Our target is a four-helix bundle protein from an unclassified Candidatus Omnitrophota bacterium. The site is a long, mostly helical surface, with hydrophobic side chains flanked by charged ones.

The target's sequence: MEYQKYQFDFERLDVYQKALNFTDRIFNITMSFRREIQYSLGDQFRRAALSICNNLAEGSRKAGKGKRQFYNFAFDSARECIPMISLSIKQKQIDNSTEAELRNECVQICNMIYKLRQSVT

We start from a 63-residue minibinder, an opening loop followed by two helices: MFENFSLDPELIDSARRFFRDSLDFLERKIREADGGSRDLYRPLWELLKRYQEEFEAYVKEKS

A model of the two together, with the target as the first chain:
């Protein structure tokens, strides 16, 4: 059994699992947004969260510049969620506790993607 | 989860299109992907599928 392969897979899966959990949370929150912003902010937020996961998955089996580019896209998608968290509290759709938690999760995902991107040879 | 989701026909149609389009995309990626990428796309597909099924159950229950 190749324990080094499993260790690398777990590290890659760790950031992806965090992105999945974040996306799940965004879906749970945004599907309860009020009607007036459901189609706009709600839809945009769900799509940005999905893009984190999609771009991480695209980058996972690529090499070199292609892998770095998809990790760049994932990083950008995670950063796009920051202003949407700010808008969500401004629109009174989440409370301060939730806003702080989502912001911390998003920063954590950004940092993990940054490290993954730097590991690309 | 869906307690505040308006049962406005336009919003229901929009949500249905979102789930259908997103799931179709992921299904294509799962078919085209190698084993490593497929292992990532499948959990995302499962997440979206769960939300789609729960959404449709909610709409049916409230109709």
């Amino acid at each position: 059994m190749e324990y080094q392969k499993y260790q690398f897979d777990f590290e890659r899966l760790d950031v992806y699992q965090k992105a999945l959990n974040f996306t799940d949370r965004i879906f749970n929150i945004t599907m309860s947004f009020r009607r007036e912003i459901q189609y706009s902010l709600g839809d945009q937020f769900r799509r940005a969260a999905l893009s984190i996961c999609n771009n991480l998955a695209e980058g996972s089996r690529k090499a070199g510049k292609g892998k770095r580019q998809f990790y760049n896209f994932a990083f950008d998608s995670a950063r796009e969620c920051i202003p949407m968290i700010s808008l969500s509290i401004k629109q009174k759709q989440i409370d301060n506790s939730t806003e702080a938690e989502l912001r911390n999760e998003c920063v954590q995902i950004c940092n993990m993607i940054y490290k993954l991107r730097q590991s690309v040879t | 989860m869906f307690e505040n989701f308006s049962l406005d026909p336009e919003l229901i149609d929009s949500a249905r299109r979102f789930f259908r389009d997103s799931l179709d995309f992921l299904e294509r990626k799962i078919r085209e992907a190698d084993g490593g990428s497929r292992d990532l796309y499948r959990p995302l597909w499962e997440l979206l599928k769960r939300y789609q099924e729960e959404f449709e159950a909610y709409v049916k229950e409230k109709s």

All the structures and outcomes here come from computation, and none from experiment. The residues we mutate belong to the binder, and the partners they touch belong to the target.

Our first trial puts lysine in place of Glu3, which grazes Ser32, and tyrosine in place of Phe18, which rests against Phe27, Arg47 and Leu50. The predicted loss is large, and no reliable binding arrangement emerges. A hydroxyl may be hard to bury on this largely greasy patch, although the lysine could also contribute.

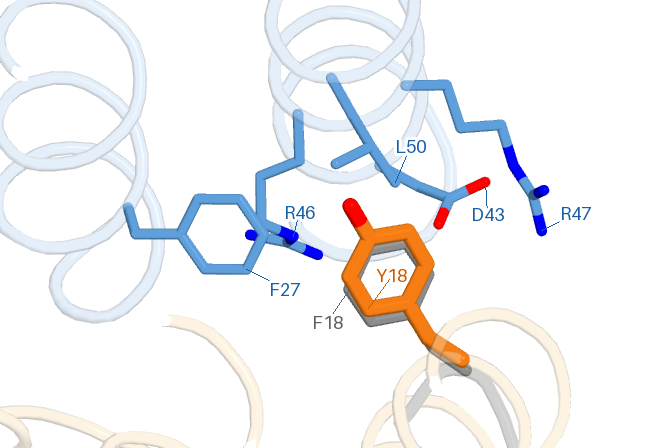
Tyrosine (orange) in place of Phe18 (gray), near the target's Phe27, Arg47 and Leu50 (blue). Only one of the repeated predictions is pictured each time, with dashes for its possible hydrogen bonds; a bond that most other predictions lack is treated as absent in the text.

Next comes phenylalanine in place of both Leu11, which touches Arg35 and Tyr39, and Leu47, which touches Asp24. This design is predicted to bind much more weakly. Phe47 adds Thr23 and Phe27, but Phe11 loses Arg35, and the binder's Phe5 and Phe19 shed contacts too. The bulkier rings may disturb the fit around them.

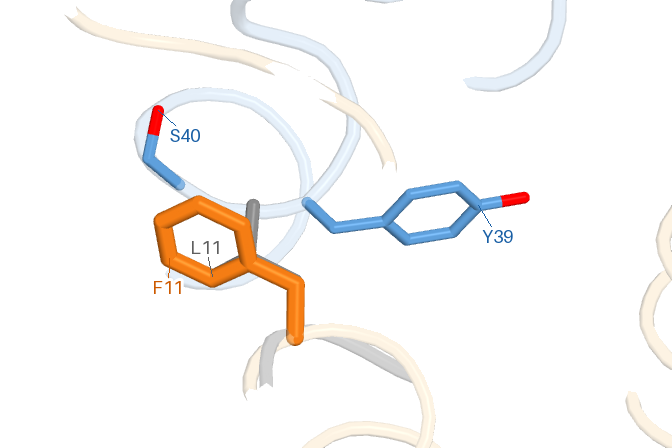
Phenylalanine in place of Leu11, beside the target's Tyr39 and Ser40.

Now we try tryptophan in place of Phe5, a loop residue against Met31 and Gln38, and tyrosine in place of Arg50, which forms a salt bridge with Asp24. Predicted binding is essentially unchanged. Tryptophan keeps both partners and hydrogen-bonds to Met31's backbone, while tyrosine makes no lasting contact. Either the bridge matters little or the tryptophan compensates.

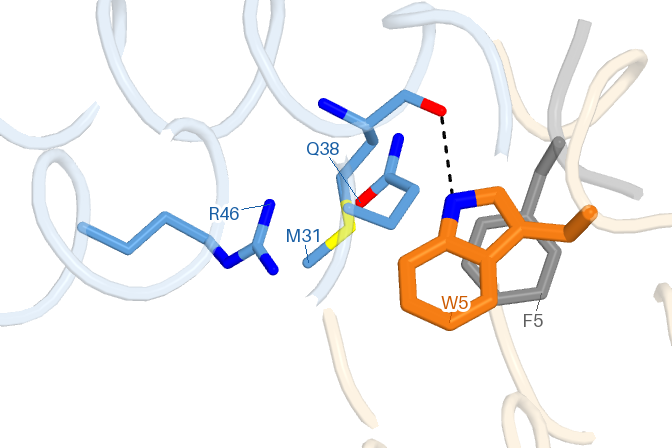
Tryptophan in place of Phe5, with the target's Met31 and Gln38.

The fourth trial has glutamate in place of Asp34, which pairs with Arg61, and glutamine in place of Gly36, which has no regular partner. The prediction hardly moves. Neither new residue holds on to the target, so this peripheral salt bridge seems dispensable. We still have the starting design as the current lead.

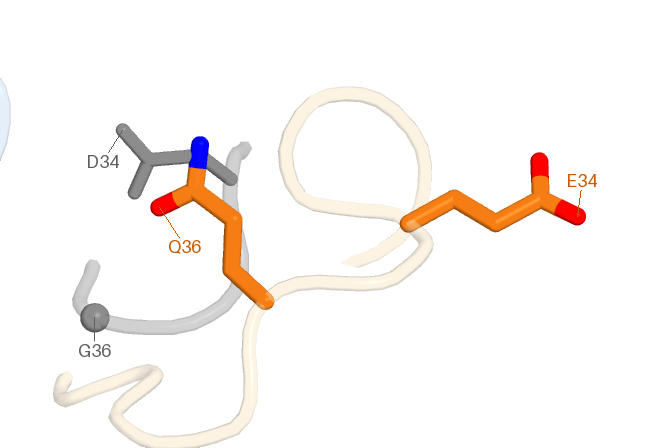
Glutamate in place of Asp34 and glutamine in place of Gly36, with no target residue near enough to draw.

Back at the Phe27 patch, take methionine in place of Phe18, along with aspartate in place of Leu44, which nestles against Leu20, Leu50 and Cys53. The pair is predicted to destabilize the complex severely, and its structure becomes uncertain. Burying a charge among hydrophobic residues is a likely cost, and losing the ring may add to it.

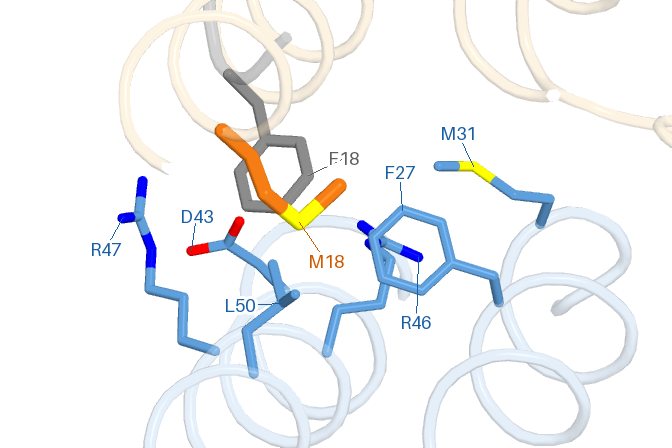
Methionine in place of Phe18, facing the target's Phe27, Arg47 and Leu50.

Then we put glycine in place of Asn4, which lies against Ser32, and alanine in place of Ser37, which meets Arg61. These mutations are predicted to stabilize the complex, and this design becomes the current lead. Gly4 only brushes Ser32 and Phe33, and Ala37 keeps Arg61, so the contacts explain little. Perhaps alanine steadies the second helix, or glycine lets the loop settle.

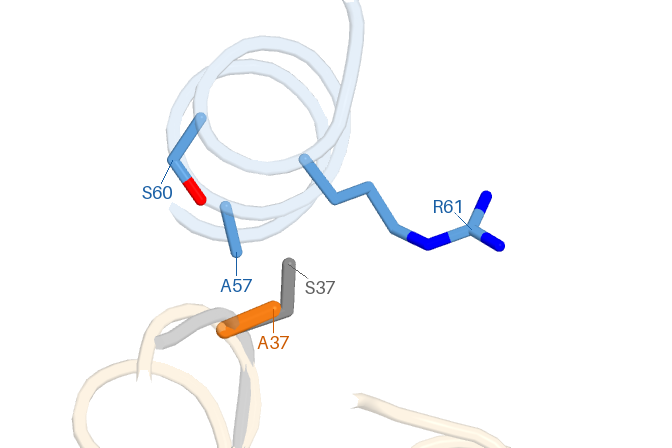
Alanine in place of Ser37, by the target's Ala57, Ser60 and Arg61.

On that background, we return to lysine in place of Glu3, near Ser32, and add glycine in place of Leu40, which covers Tyr16 and Ala57. The result is a large predicted loss. Lys3 hydrogen-bonds to Ser32 through backbone, and Gly40 retains only a backbone hydrogen bond to Tyr16. Glycine probably leaves a hydrophobic gap and loosens the helix.

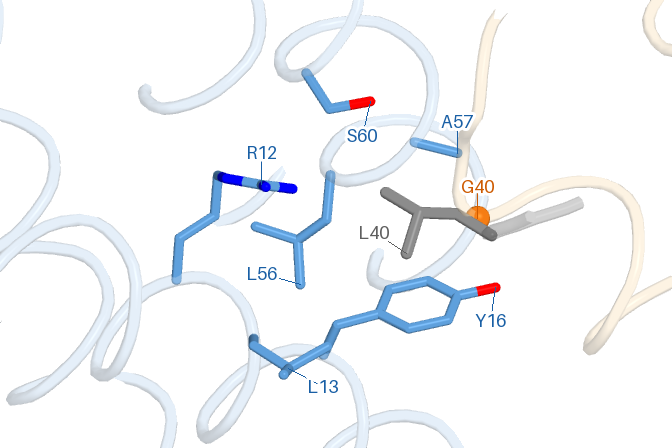
Glycine in place of Leu40, opposite the target's Tyr16 and Ala57.

In the opening loop, consider leucine in place of Phe5, on Met31 and Gln38, and glutamine in place of Ser6, on Arg35. The design is predicted to bind far worse. Leu5 touches only Gln38, Gln6 scarcely reaches Arg35, and the binder's Phe55 also leaves Met31. On this background, thinner coverage of that methionine may be the cost.

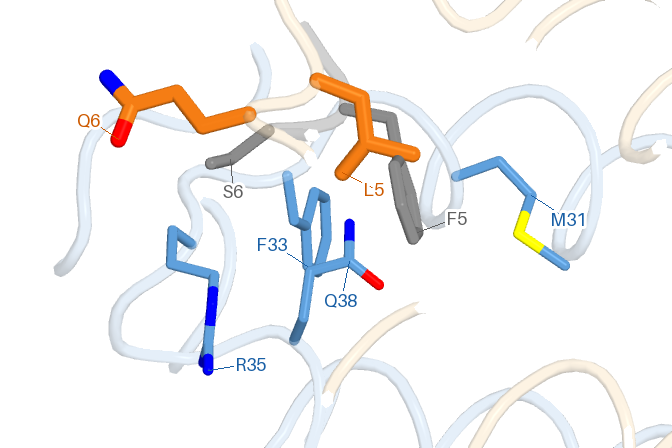
Leucine in place of Phe5 and glutamine in place of Ser6, near the target's Met31, Arg35 and Gln38.

Trial nine uses isoleucine in place of Glu10, which touches Tyr39, and alanine in place of Leu47, which touches Asp24. Together they are predicted to diminish binding sharply. With no dependable structure, we cannot trace why, though alanine may leave too little bulk at the interface.

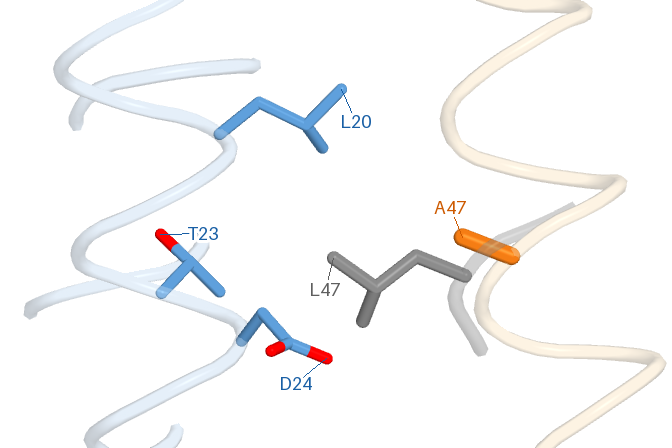
Alanine in place of Leu47, across from the target's Leu20, Thr23 and Asp24.

What about serine in place of Phe19 and valine in place of Tyr41? The phenylalanine contacts Phe27 and Met31, while the tyrosine lies along Ala57 and Glu58 and hydrogen-bonds to the latter. The predicted loss is steep, and the binder cannot be placed with confidence. Both mutations remove a ring, and either could undermine the fit.

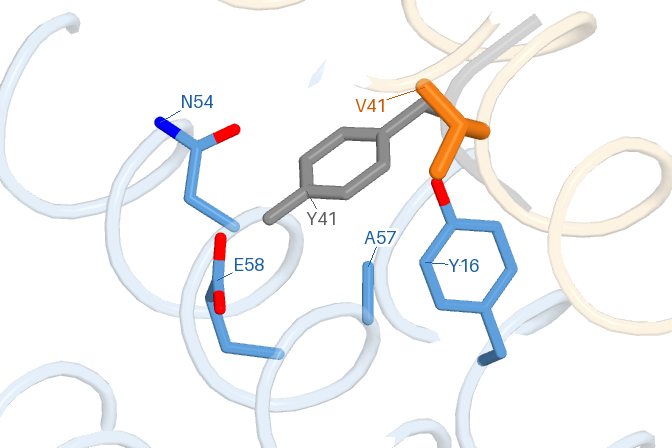
Valine in place of Tyr41, near the target's Ala57 and Glu58.

We move to aspartate in place of Ser14, against Tyr39, and lysine in place of Arg50, bridged to Asp24. This variant is predicted to bind much more weakly. Both contacts survive, and only the one between the binder's Leu11 and Arg35 disappears. That hardly explains the drop, but a carboxylate may sit poorly against the tyrosine ring.

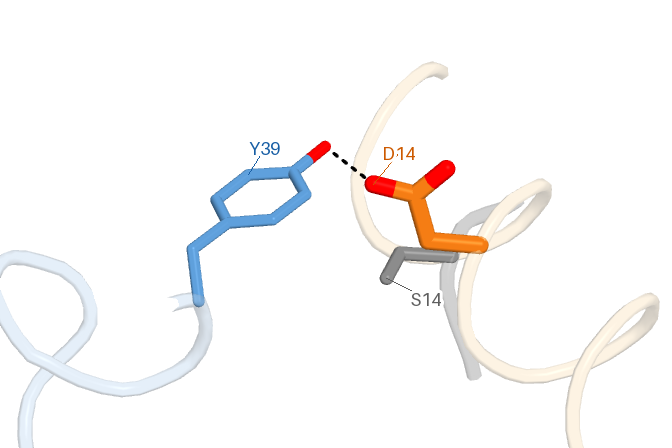
Aspartate in place of Ser14, next to the target's Tyr39.

Now for methionine in place of Phe2 and threonine in place of Phe5. Both rings touch Met31, and Phe5 also touches Gln38. The mutations are predicted to destabilize the complex. Met2 only skims Met31, Thr5 trades its partners for a backbone hydrogen bond to Arg35, and the binder's Asp8 loses its salt bridge to that arginine. The loop seems to shift without its hydrophobic anchors.

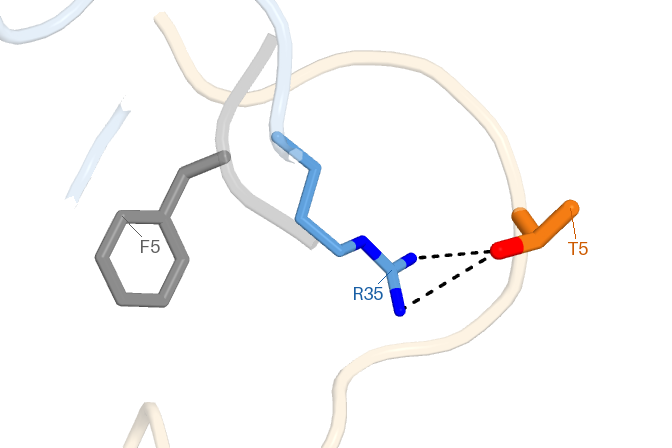
Threonine in place of Phe5, beside the target's Arg35.

We revisit glycine in place of Leu40, the residue on Tyr16 and Ala57, this time with arginine in place of Glu53, which has no lasting partner. The design is predicted to bind worse. Gly40 just grazes Ala57, and Arg53 finds no steady partner either. Two losses sharing this glycine suggest that the leucine matters.

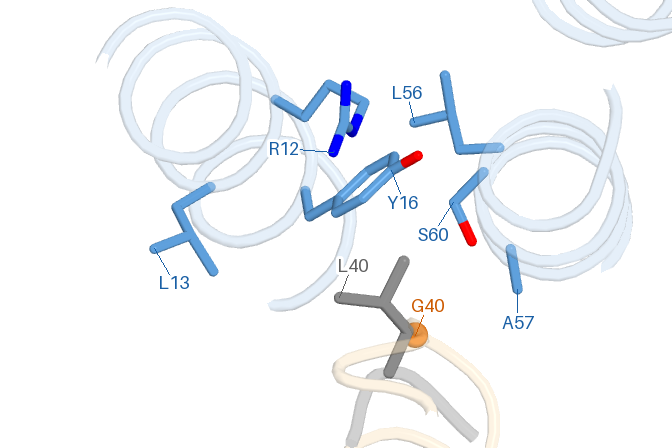
Glycine in place of Leu40, with the target's Leu13, Tyr16 and Ala57.

The next trial puts tryptophan in place of Phe25, lightly touching Asn54, and phenylalanine in place of Tyr51, which lies against Asp24, Phe27 and Asn28 and hydrogen-bonds to Asp24 and Asn28. We get a predicted loss. Trp25 meets Asn54 more fully, and Phe51 keeps its neighbours but forms no hydrogen bonds. The missing hydroxyl is the likelier cause.

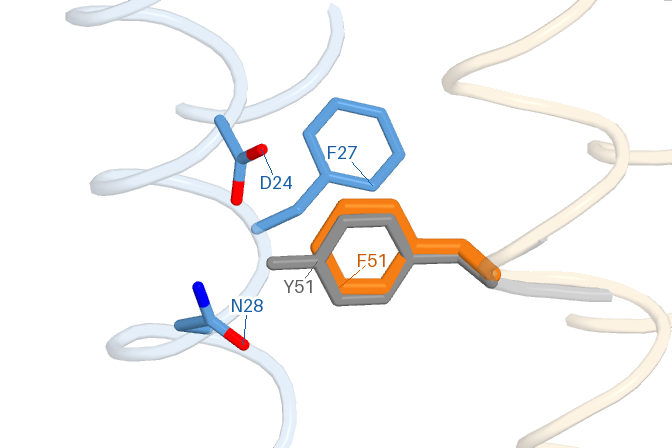
Phenylalanine in place of Tyr51, among the target's Asp24, Phe27 and Asn28.

Then comes asparagine in place of Phe2, on Met31, with glycine in place of Phe19, on Phe27 and Met31. This is predicted to diminish binding greatly, and no trustworthy complex results. Stripping two rings from the same hydrophobic patch probably removes much of the binder's grip.

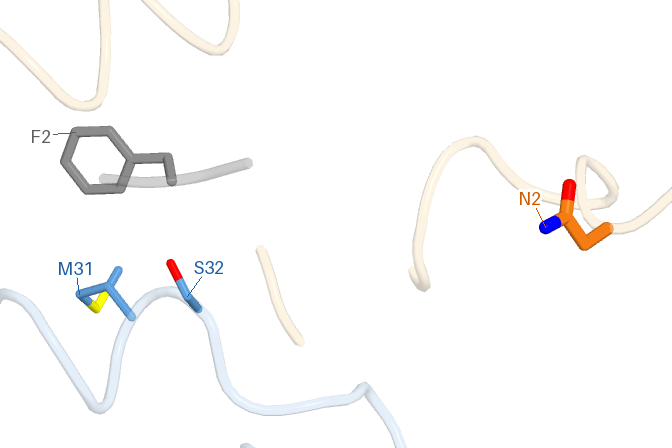
Asparagine in place of Phe2, near the target's Met31 and Ser32.

Along the first helix, we try phenylalanine in place of Ser14, against Tyr39, and glutamine in place of Ser22, which just reaches Leu50. The pair is predicted to boost binding, and we adopt it as the current lead. Phe14 spans Tyr39 and Asp43, while Gln22 settles against Leu50. Both longer side chains plausibly fill space that serine leaves open, though we cannot divide the credit.

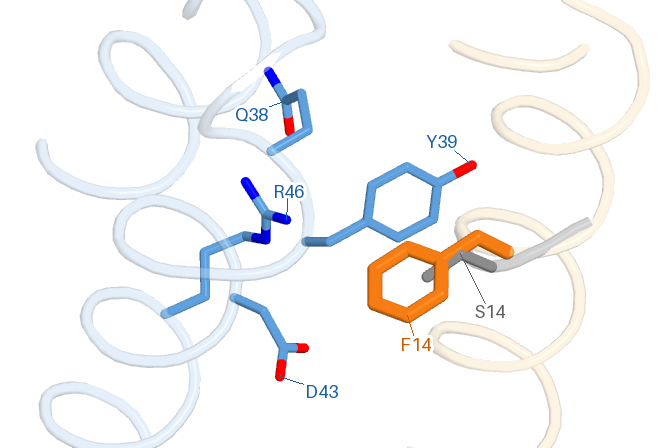
Phenylalanine in place of Ser14, with the target's Tyr39 and Asp43.

On this design, we repeat leucine in place of Phe5, on Met31 and Gln38, and glutamine in place of Ser6, on Arg35. This time predicted binding holds about level, and the current lead stays. Leu5 again misses Met31 but touches Arg35 as well as Gln38, and Gln6 only brushes Arg35. The binder's Phe55 now stays on Met31, which may help explain why the same mutations fare differently.

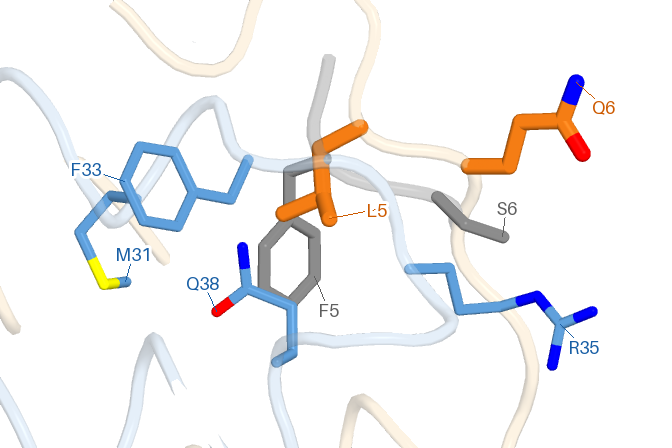
Leucine in place of Phe5 and glutamine in place of Ser6, by the target's Met31, Arg35 and Gln38.

The best design overall is therefore the one from trial sixteen, carrying Gly4, Phe14, Gln22 and Ala37. It is predicted to bind more tightly than the start, with a confidently modelled interface: MFEGFSLDPELIDFARRFFRDQLDFLERKIREADGGARDLYRPLWELLKRYQEEFEAYVKEKS

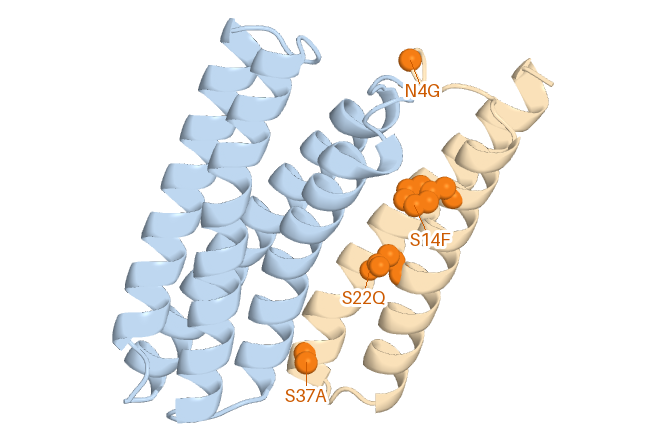
The final complex, with the target pale blue, the binder pale orange and the changed side chains as orange spheres.

So what does this target want? Since the mutations come in pairs, any single assignment is an inference. The predictions favor broad hydrophobic coverage: the binder's Phe2, Phe18 and Phe19 over the target's Met31, Phe27 and Leu50, with Leu40 and Leu44 covering the stretch around Tyr16, Leu20 and Ala57. They favor tyrosines at binder positions 41 and 51, combining a ring with hydrogen bonds to the target's Glu58 and Asp24. They also favor the binder's Phe14 against Tyr39 together with Gln22 against Leu50, and the small pair Gly4 and Ala37.

Binder position 5 seems to suit a large hydrophobic residue, with leucine tolerated only in context, while the salt bridges from positions 34 and 50 appear optional. The predictions argue against aspartate at binder positions 14 and 44, glycine or serine where large hydrophobic side chains meet the target, and resizing the leucines at 11 and 47.